Q: What is the target, and where does the binder sit?

A: It is a hypervirulence associated protein TUDOR domain-containing protein, possibly just one domain. The site spans several strands and their neighboring loops.

Q: Here is the target: MAQRFKVGDHVTWNSEAGHVSGRIIRVHTSDTTYKGHNRRASKEEPQYEIKSDKTDHIAMHKDSALSQVDE

And the starting design, a 94-residue helical minibinder: SRRERRRVIRIVLRKLRELRNAVKAGDEDRMYEVIDQLEDILAYIGGNLAEDIFDMIEAAADALAAEEGDAGARLAVRILRRLIREMRRLLRSR

Here is the predicted structure of the unmutated complex.
Amino acid sequence: MAQRFKVGDHVTWNSEAGHVSGRIIRVHTSDTTYKGHNRRASKEEPQYEIKSDKTDHIAMHKDSALSQVDE
Amino acid sequence: SRRERRRVIRIVLRKLRELRNAVKAGDEDRMYEVIDQLEDILAYIGGNLAEDIFDMIEAAADALAAEEGDAGARLAVRILRRLIREMRRLLRSR
Repeated sequence: MAQRFKVGDHVTWNSEAGHVSGRIIRVHTSDTTYKGHNRRASKEEPQYEIKSDKTDHIAMHKDSALSQVDE
Repeated sequence: SRRERRRVIRIVLRKLRELRNAVKAGDEDRMYEVIDQLEDILAYIGGNLAEDIFDMIEAAADALAAEEGDAGARLAVRILRRLIREMRRLLRSR
């Protein structure tokens, strides 16, 4: 599936501890180095940098891991 | 709740042990996998506890990057052991 989300979108994903949410701050549609290692990305399966709602830290997740939060 | 807090701390403790073991083994792929998993767990927890834990994980990662060979790994393991002890202390607290 092509890119479903854009910068500013509020999204959710899962952790081992529970459901988390955040806002997209950057979209990658090609391979990138992130926090010291390579992350595969494509236009068909983008990777997103997400500022979590509860921390100052940035997560990276592929499109298929995310769902939209309706606001 | 105290039950939810303890549940979460137990998950963090298990992942920290996995991270320590990956560092000791020099298994970089596993290290990054566990760090990514910890980031998501900490995003669930939030607040000062999450930020403090993450700062110590970053310090361990920095130790690995700053030193060649055993020295970086040994320092990173020491940092992780201290964090593991603190998490165990929190489980003992009521």

How firm is the evidence?

A: All structures and effects here are model predictions, untested by experiment.

Q: The first mutant makes the substitutions A43D and Y44F in helix 2. Binder Ala43 grazes target Val20, Ser52, Lys54 and Thr55; Tyr44 rests on target Ala17 and Gly18, with a backbone hydrogen bond to Lys54. True or false: predicted binding weakens.

A: False, it strengthens, making this the running best. Asp43 hydrogen-bonds to target Ser52 and Thr55 and meets His57, while Phe44 adds target Val20. A carboxylate suits hydroxyls and a ring suits nonpolar surface, but neither substitution can claim sole credit.

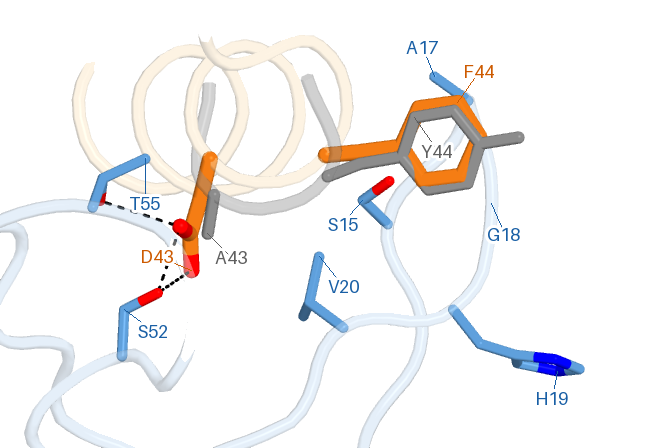
A43D and Y44F near target Ala17, Gly18, Val20, Ser52 and Thr55, with old side chains gray, new ones orange and target residues blue. Each close-up shows one of several predicted models, with close polar atoms joined by dashes; the text goes by what most predictions agree on, which may be fewer bonds.

Q: In helix 1, binder Arg7 hydrogen-bonds to target Ala17's backbone, and Lys15 forms a salt bridge with target Glu16. How would you describe the impact of R7Y with K15E?

A: Negative, in the prediction. Tyr7 finds no lasting contact, and Glu15 puts negative charge beside target Glu16. Either could hurt.

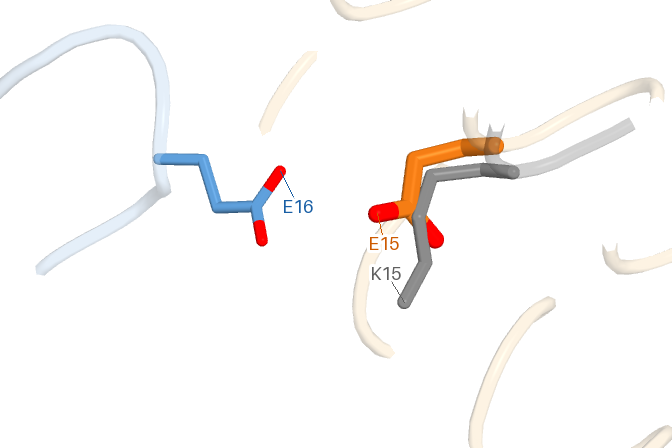
K15E beside target Glu16.

Q: Binder Gly46 skims target Lys54 and Thr55. Judge G46A: does binding drop?

A: No, it is predicted to hold steady. Alanine still only skims them, so its methyl apparently adds little.

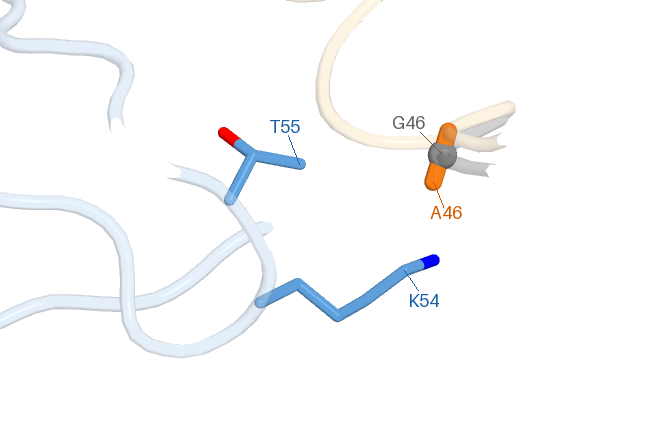
G46A near target Lys54 and Thr55.

Q: Binder Val8 brushes target Ala17, and Arg14 pairs with target Glu16. Consider V8M with R14L. Does it raise, lower or preserve binding?

A: It preserves predicted binding. Neither replacement keeps a steady contact, suggesting that this salt bridge is dispensable.

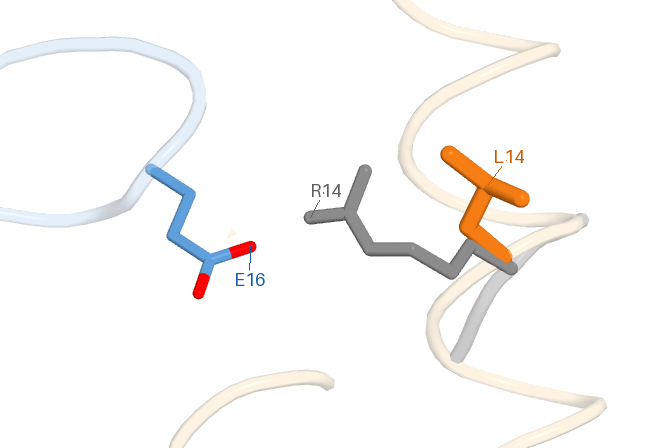
R14L beside target Glu16.

Q: Binder Phe44 covers target Ala17, Gly18 and Val20, its backbone bonded to Lys54. Would I regret ordering F44L?

A: Probably; predicted binding gets much worse. Leucine reaches the same patch, but the backbone bond goes, as does packing of binder Asp40 on target Ser15 and binder Ile41 on target Glu16. A flat ring may seat the helix better.

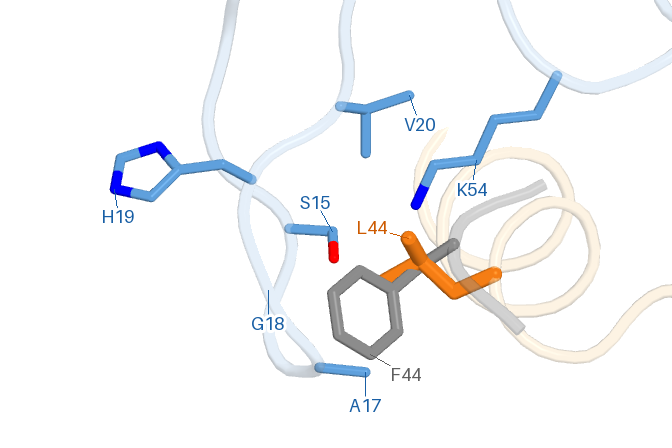
F44L over target Ala17, Gly18 and Val20.

Q: Binder Asp43 bonds to target Ser52 and Thr55 and touches His57. True or false: D43E weakens binding.

A: True, as modelled. Glutamate lies against target Val20 and Ser52 without either hydrogen bond. Its extra carbon probably carries the carboxylate past the hydroxyls.

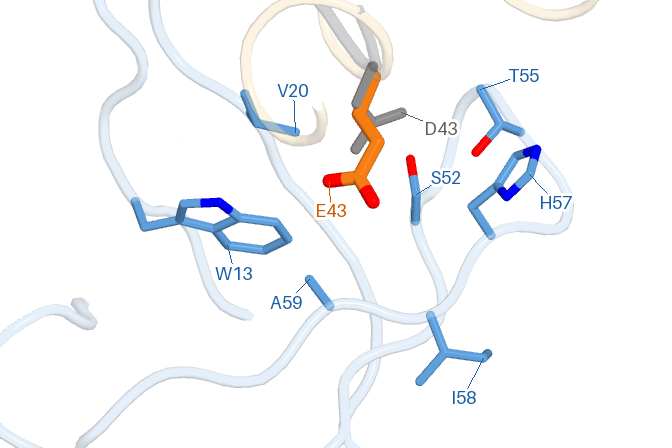
D43E among target Val20, Ser52, Thr55 and His57.

Q: Binder Arg14 pairs with target Glu16; Glu39 pairs with target Lys35 and touches His57. What is the impact of R14Y with E39L?

A: Strongly negative, by prediction. Both salt bridges vanish, and Leu39 merely grazes target Lys35. Since losing Arg14 is tolerated in the earlier mutant, position 39 is the likelier cause.

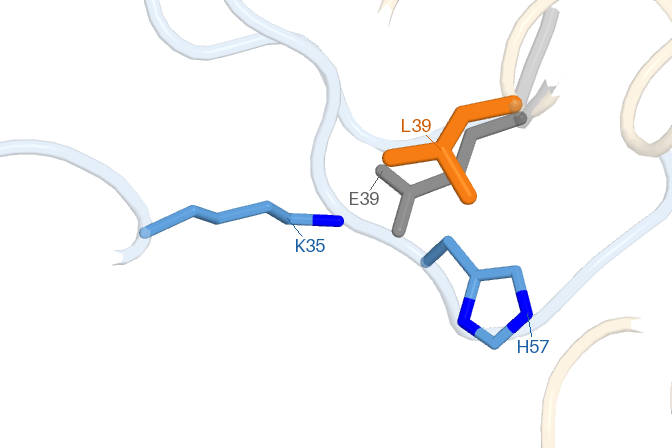
E39L near target Lys35 and His57.

Q: Binder Lys15 lies along target Glu16 in a salt bridge, and Tyr32 leans on target His37. Judge K15R with Y32F: does binding drop?

A: Yes, predicted binding drops. Arg15 keeps the bridge but loses the packing, Phe32 touches target Gly36 and His37, and binder Glu51 nears the like-charged target Asp56. The cause is unclear.

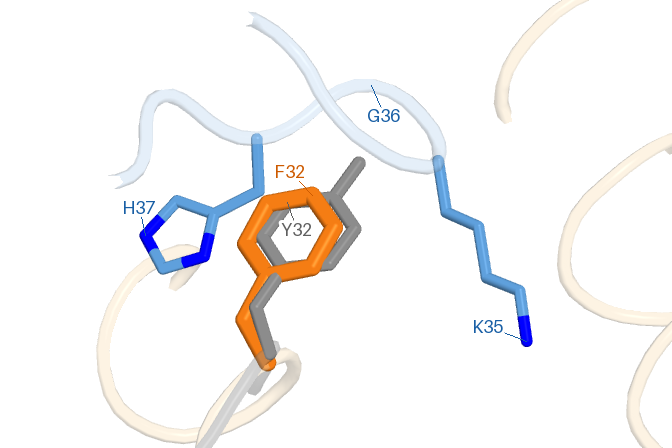
Y32F beside target Lys35, Gly36 and His37.

Q: Binder Phe44 covers target Ala17, Gly18 and Val20, and both it and Ile45 make backbone bonds to target Lys54. Does F44V with I45L raise, lower or preserve binding?

A: It lowers computed binding. Val44 no longer reaches target Val20, and Leu45 loses its bond. Losing the ring may again matter, though the effects are inseparable.

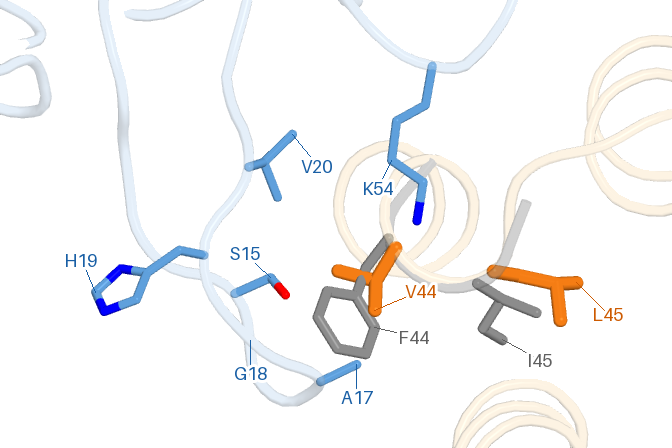
F44V and I45L near target Ala17, Gly18, Val20 and Lys54.

Q: Binder Phe44 sits on that same patch, and Phe54, in helix 3, on target His57. Would I regret F44L with F54M?

A: Probably; predicted binding falls sharply. Leu44 retains its contacts, while Met54 leaves target His57. F44L alone is similarly costly, so Met54 need not be responsible.

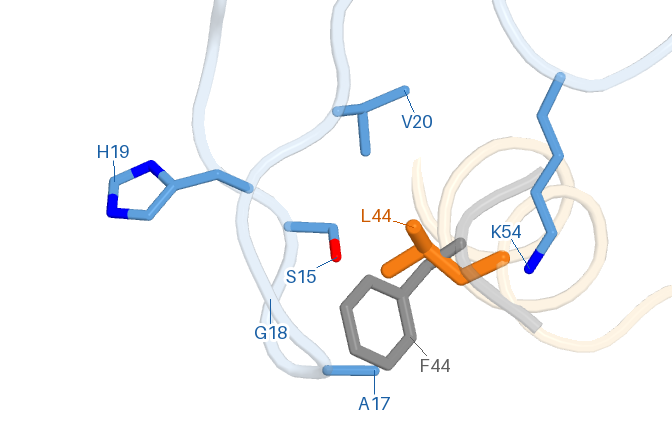
F44L near target Ala17, Gly18 and Val20.

Q: Binder Glu39 meets target Lys35 and His57; Asp40 hydrogen-bonds to target Trp13 and His61 and touches Ser15. True or false: E39D with D40E weakens binding.

A: True, greatly, and the prediction settles on no reliable arrangement. The charges are unchanged, so side-chain length probably matters at one or both positions.

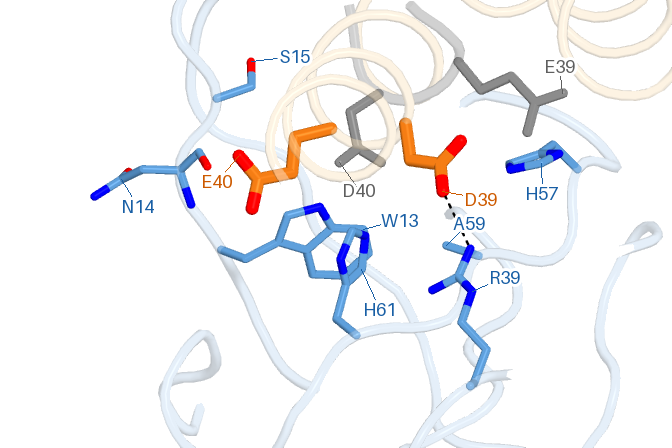
E39D and D40E near target Trp13, Ser15, His57 and His61.

Q: Binder Asp43 bonds to target Ser52 and Thr55, while Phe44 covers target Ala17, Gly18 and Val20. How would you describe D43E with F44Q?

A: Very negative in the model, which cannot place the binder with confidence. A polar amide on that nonpolar patch plausibly compounds the cost of Glu43.

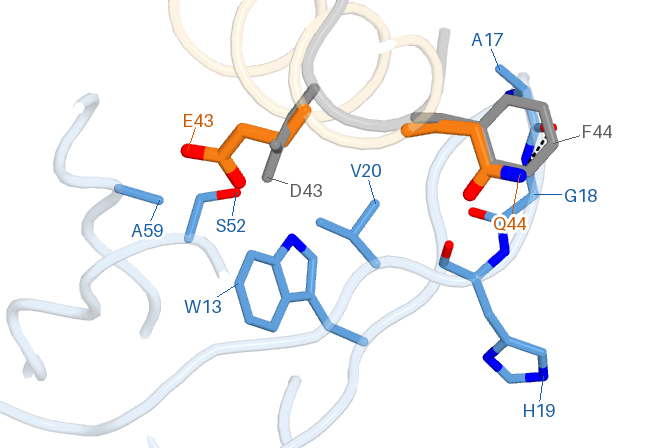
D43E and F44Q near target Ala17, Gly18, Val20 and Ser52.

Q: Binder Asp36 forms a salt bridge with target Arg39. Judge D36E: does binding drop?

A: No, predicted binding climbs, and this becomes the running best. The bridge persists, binder Glu39 and Asp43 gain hydrogen bonds to target His57, and binder Phe44 leaves target Val20. The longer side chain may let the helix settle differently.

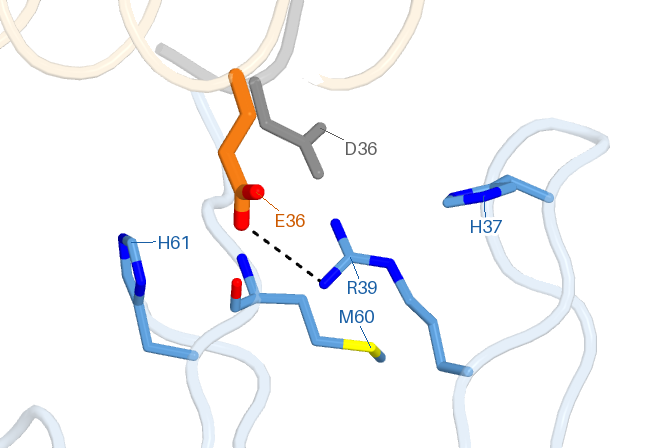
D36E beside target Arg39.

Q: Binder Gly47 just brushes target Lys54. Does G47A raise, lower or preserve binding?

A: It lowers predicted binding considerably. Ala47 makes no steady contact, and binder Glu39 loses its bond to target His57. Perhaps, in this setting, the methyl shifts the helix.

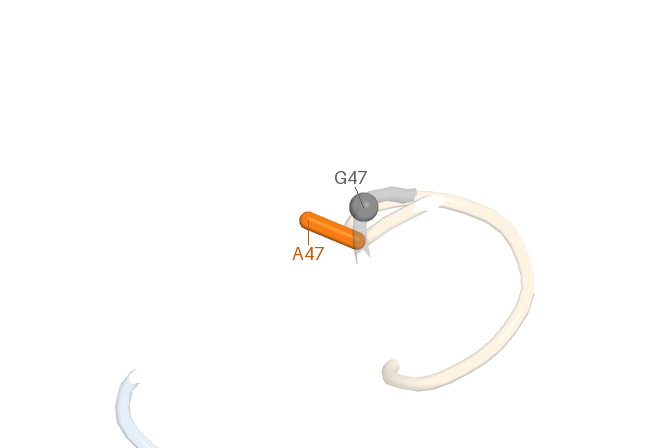
G47A, with the old binder overlaid on the new pose and no target residue near enough to draw.

Q: Binder Glu39 rests against target His57 and hydrogen-bonds to it. Would I regret E39N?

A: Probably; modelled binding is far worse. Asparagine keeps both contacts, so they don't explain it. Losing negative charge near target Lys35 may contribute.

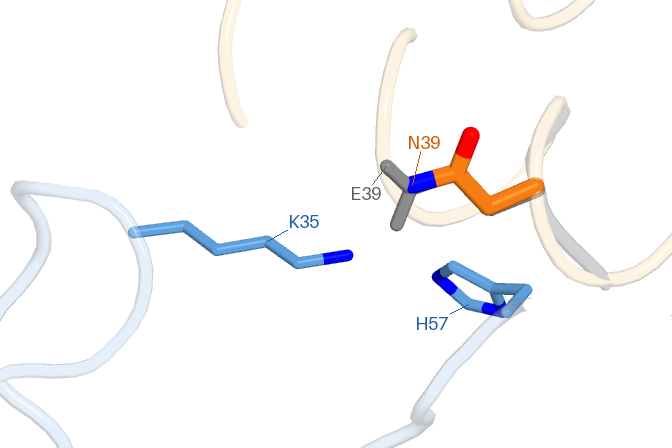
E39N near target Lys35 and His57.

Q: Binder Glu36 pairs with target Arg39, and Gly47 brushes target Lys54. True or false: E36D with G47A weakens binding.

A: False, predicted binding strengthens, and both enter the running best. Asp36 keeps the bridge, and Ala47 now presses on target Lys54. From helix 4, binder Met87 reaches target Thr55 and His57, and binder Leu90 also reaches that histidine. Alanine thus helps with Asp36 but hurts with Glu36, suggesting that the positions jointly set the pose.

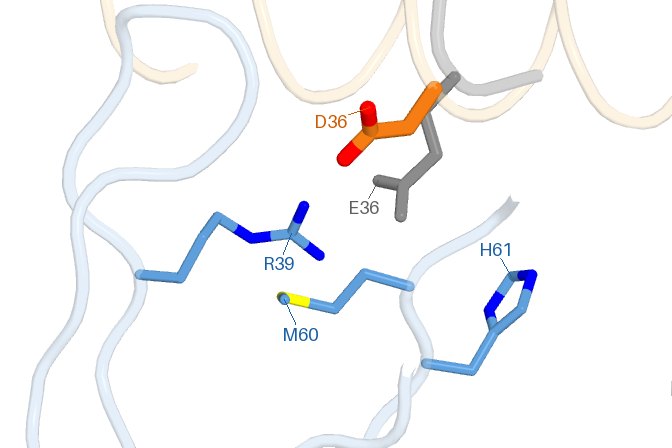
E36D near target Arg39 and His61.

Q: Binder Asn48 has no lasting target contact. What is the impact of N48S?

A: Strongly negative, according to the prediction. Serine has none either, so contacts offer no explanation; the binder's own shape may be affected.

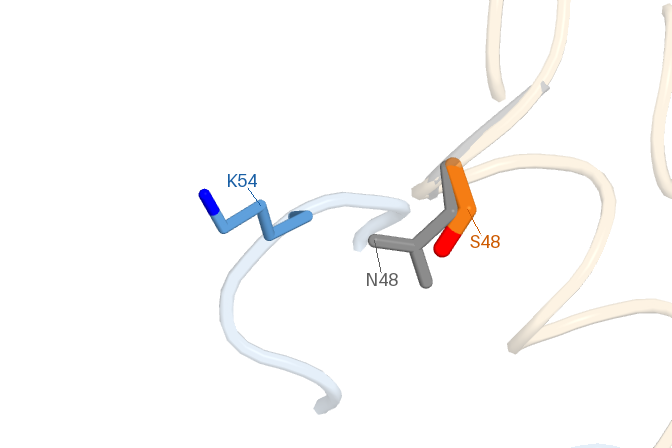
N48S near target Lys54.

Q: Binder Ile41 lies against target Glu16, and Phe44 against target Ala17 and Gly18. Judge I41V with F44Q: does binding drop?

A: Yes, steeply, with no trustworthy predicted placement. Both remove nonpolar surface, which probably matters, though their shares are unknown.

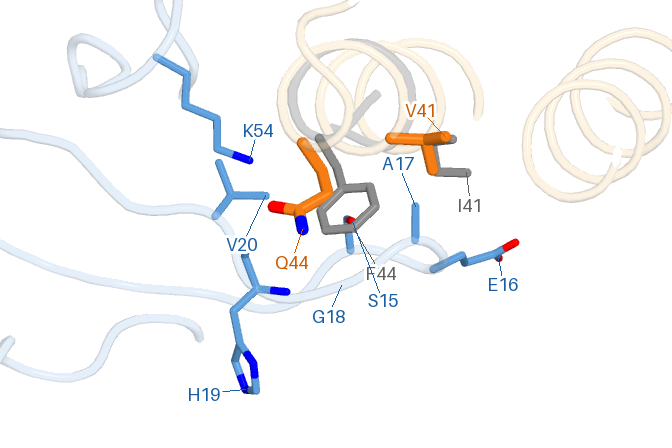
I41V and F44Q near target Glu16, Ala17 and Gly18.

Q: Binder Leu90 touches target His57. Does L90F raise, lower or preserve binding?

A: It lowers predicted binding. Phenylalanine touches target Asp56 as well as His57, but a bulky ring may fit poorly beside that carboxylate.

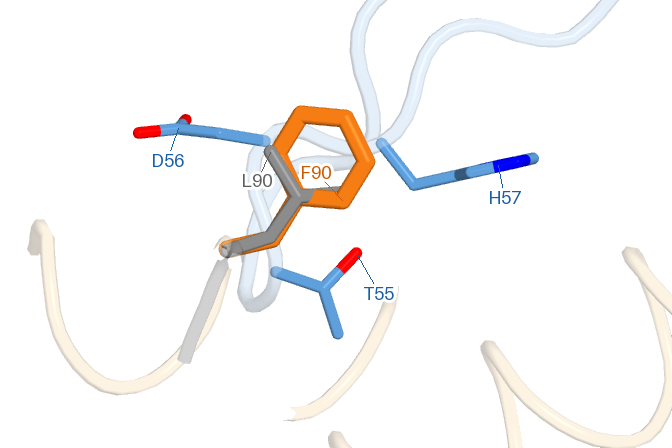
L90F near target Thr55, Asp56 and His57.

Q: Which design is best overall?

A: The one carrying A43D, Y44F and G47A, with Asp36 restored: SRRERRRVIRIVLRKLRELRNAVKAGDEDRMYEVIDQLEDILDFIGANLAEDIFDMIEAAADALAAEEGDAGARLAVRILRRLIREMRRLLRSR

It is predicted to bind far better than the start, through a confidently modelled interface.

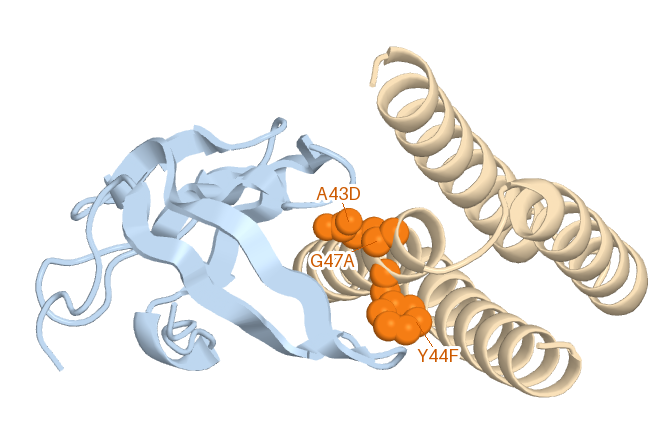
The final complex, with the target pale blue, the binder pale orange and side chains differing from the start as orange spheres.

Q: What does this target want from a binder?

A: The predictions favor a closely fitted helix 2. Binder Asp43 offers a short carboxylate to target Ser52 and Thr55, and Phe44 lays a ring over target Ala17 and Gly18. Binder Glu39 engages target Lys35 and His57, while Asp40 bonds to target Trp13 and His61. Binder position 36 supplies an acid for target Arg39, preferably aspartate when Ala47 meets target Lys54.

At the edges, binder Lys15 complements target Glu16, and binder Met87, Leu90, Leu91 and Arg94 cover the target from Lys54 to His57.

The predictions disfavor replacing the binder's ring at 44 with aliphatic or polar side chains, lengthening Asp43, neutralizing Glu39, exchanging the acids at 39 and 40, and introducing Ser48 or Phe90. Negative charge beside target Glu16 also looks risky. Even conservative substitutions need judging in the context of the whole design.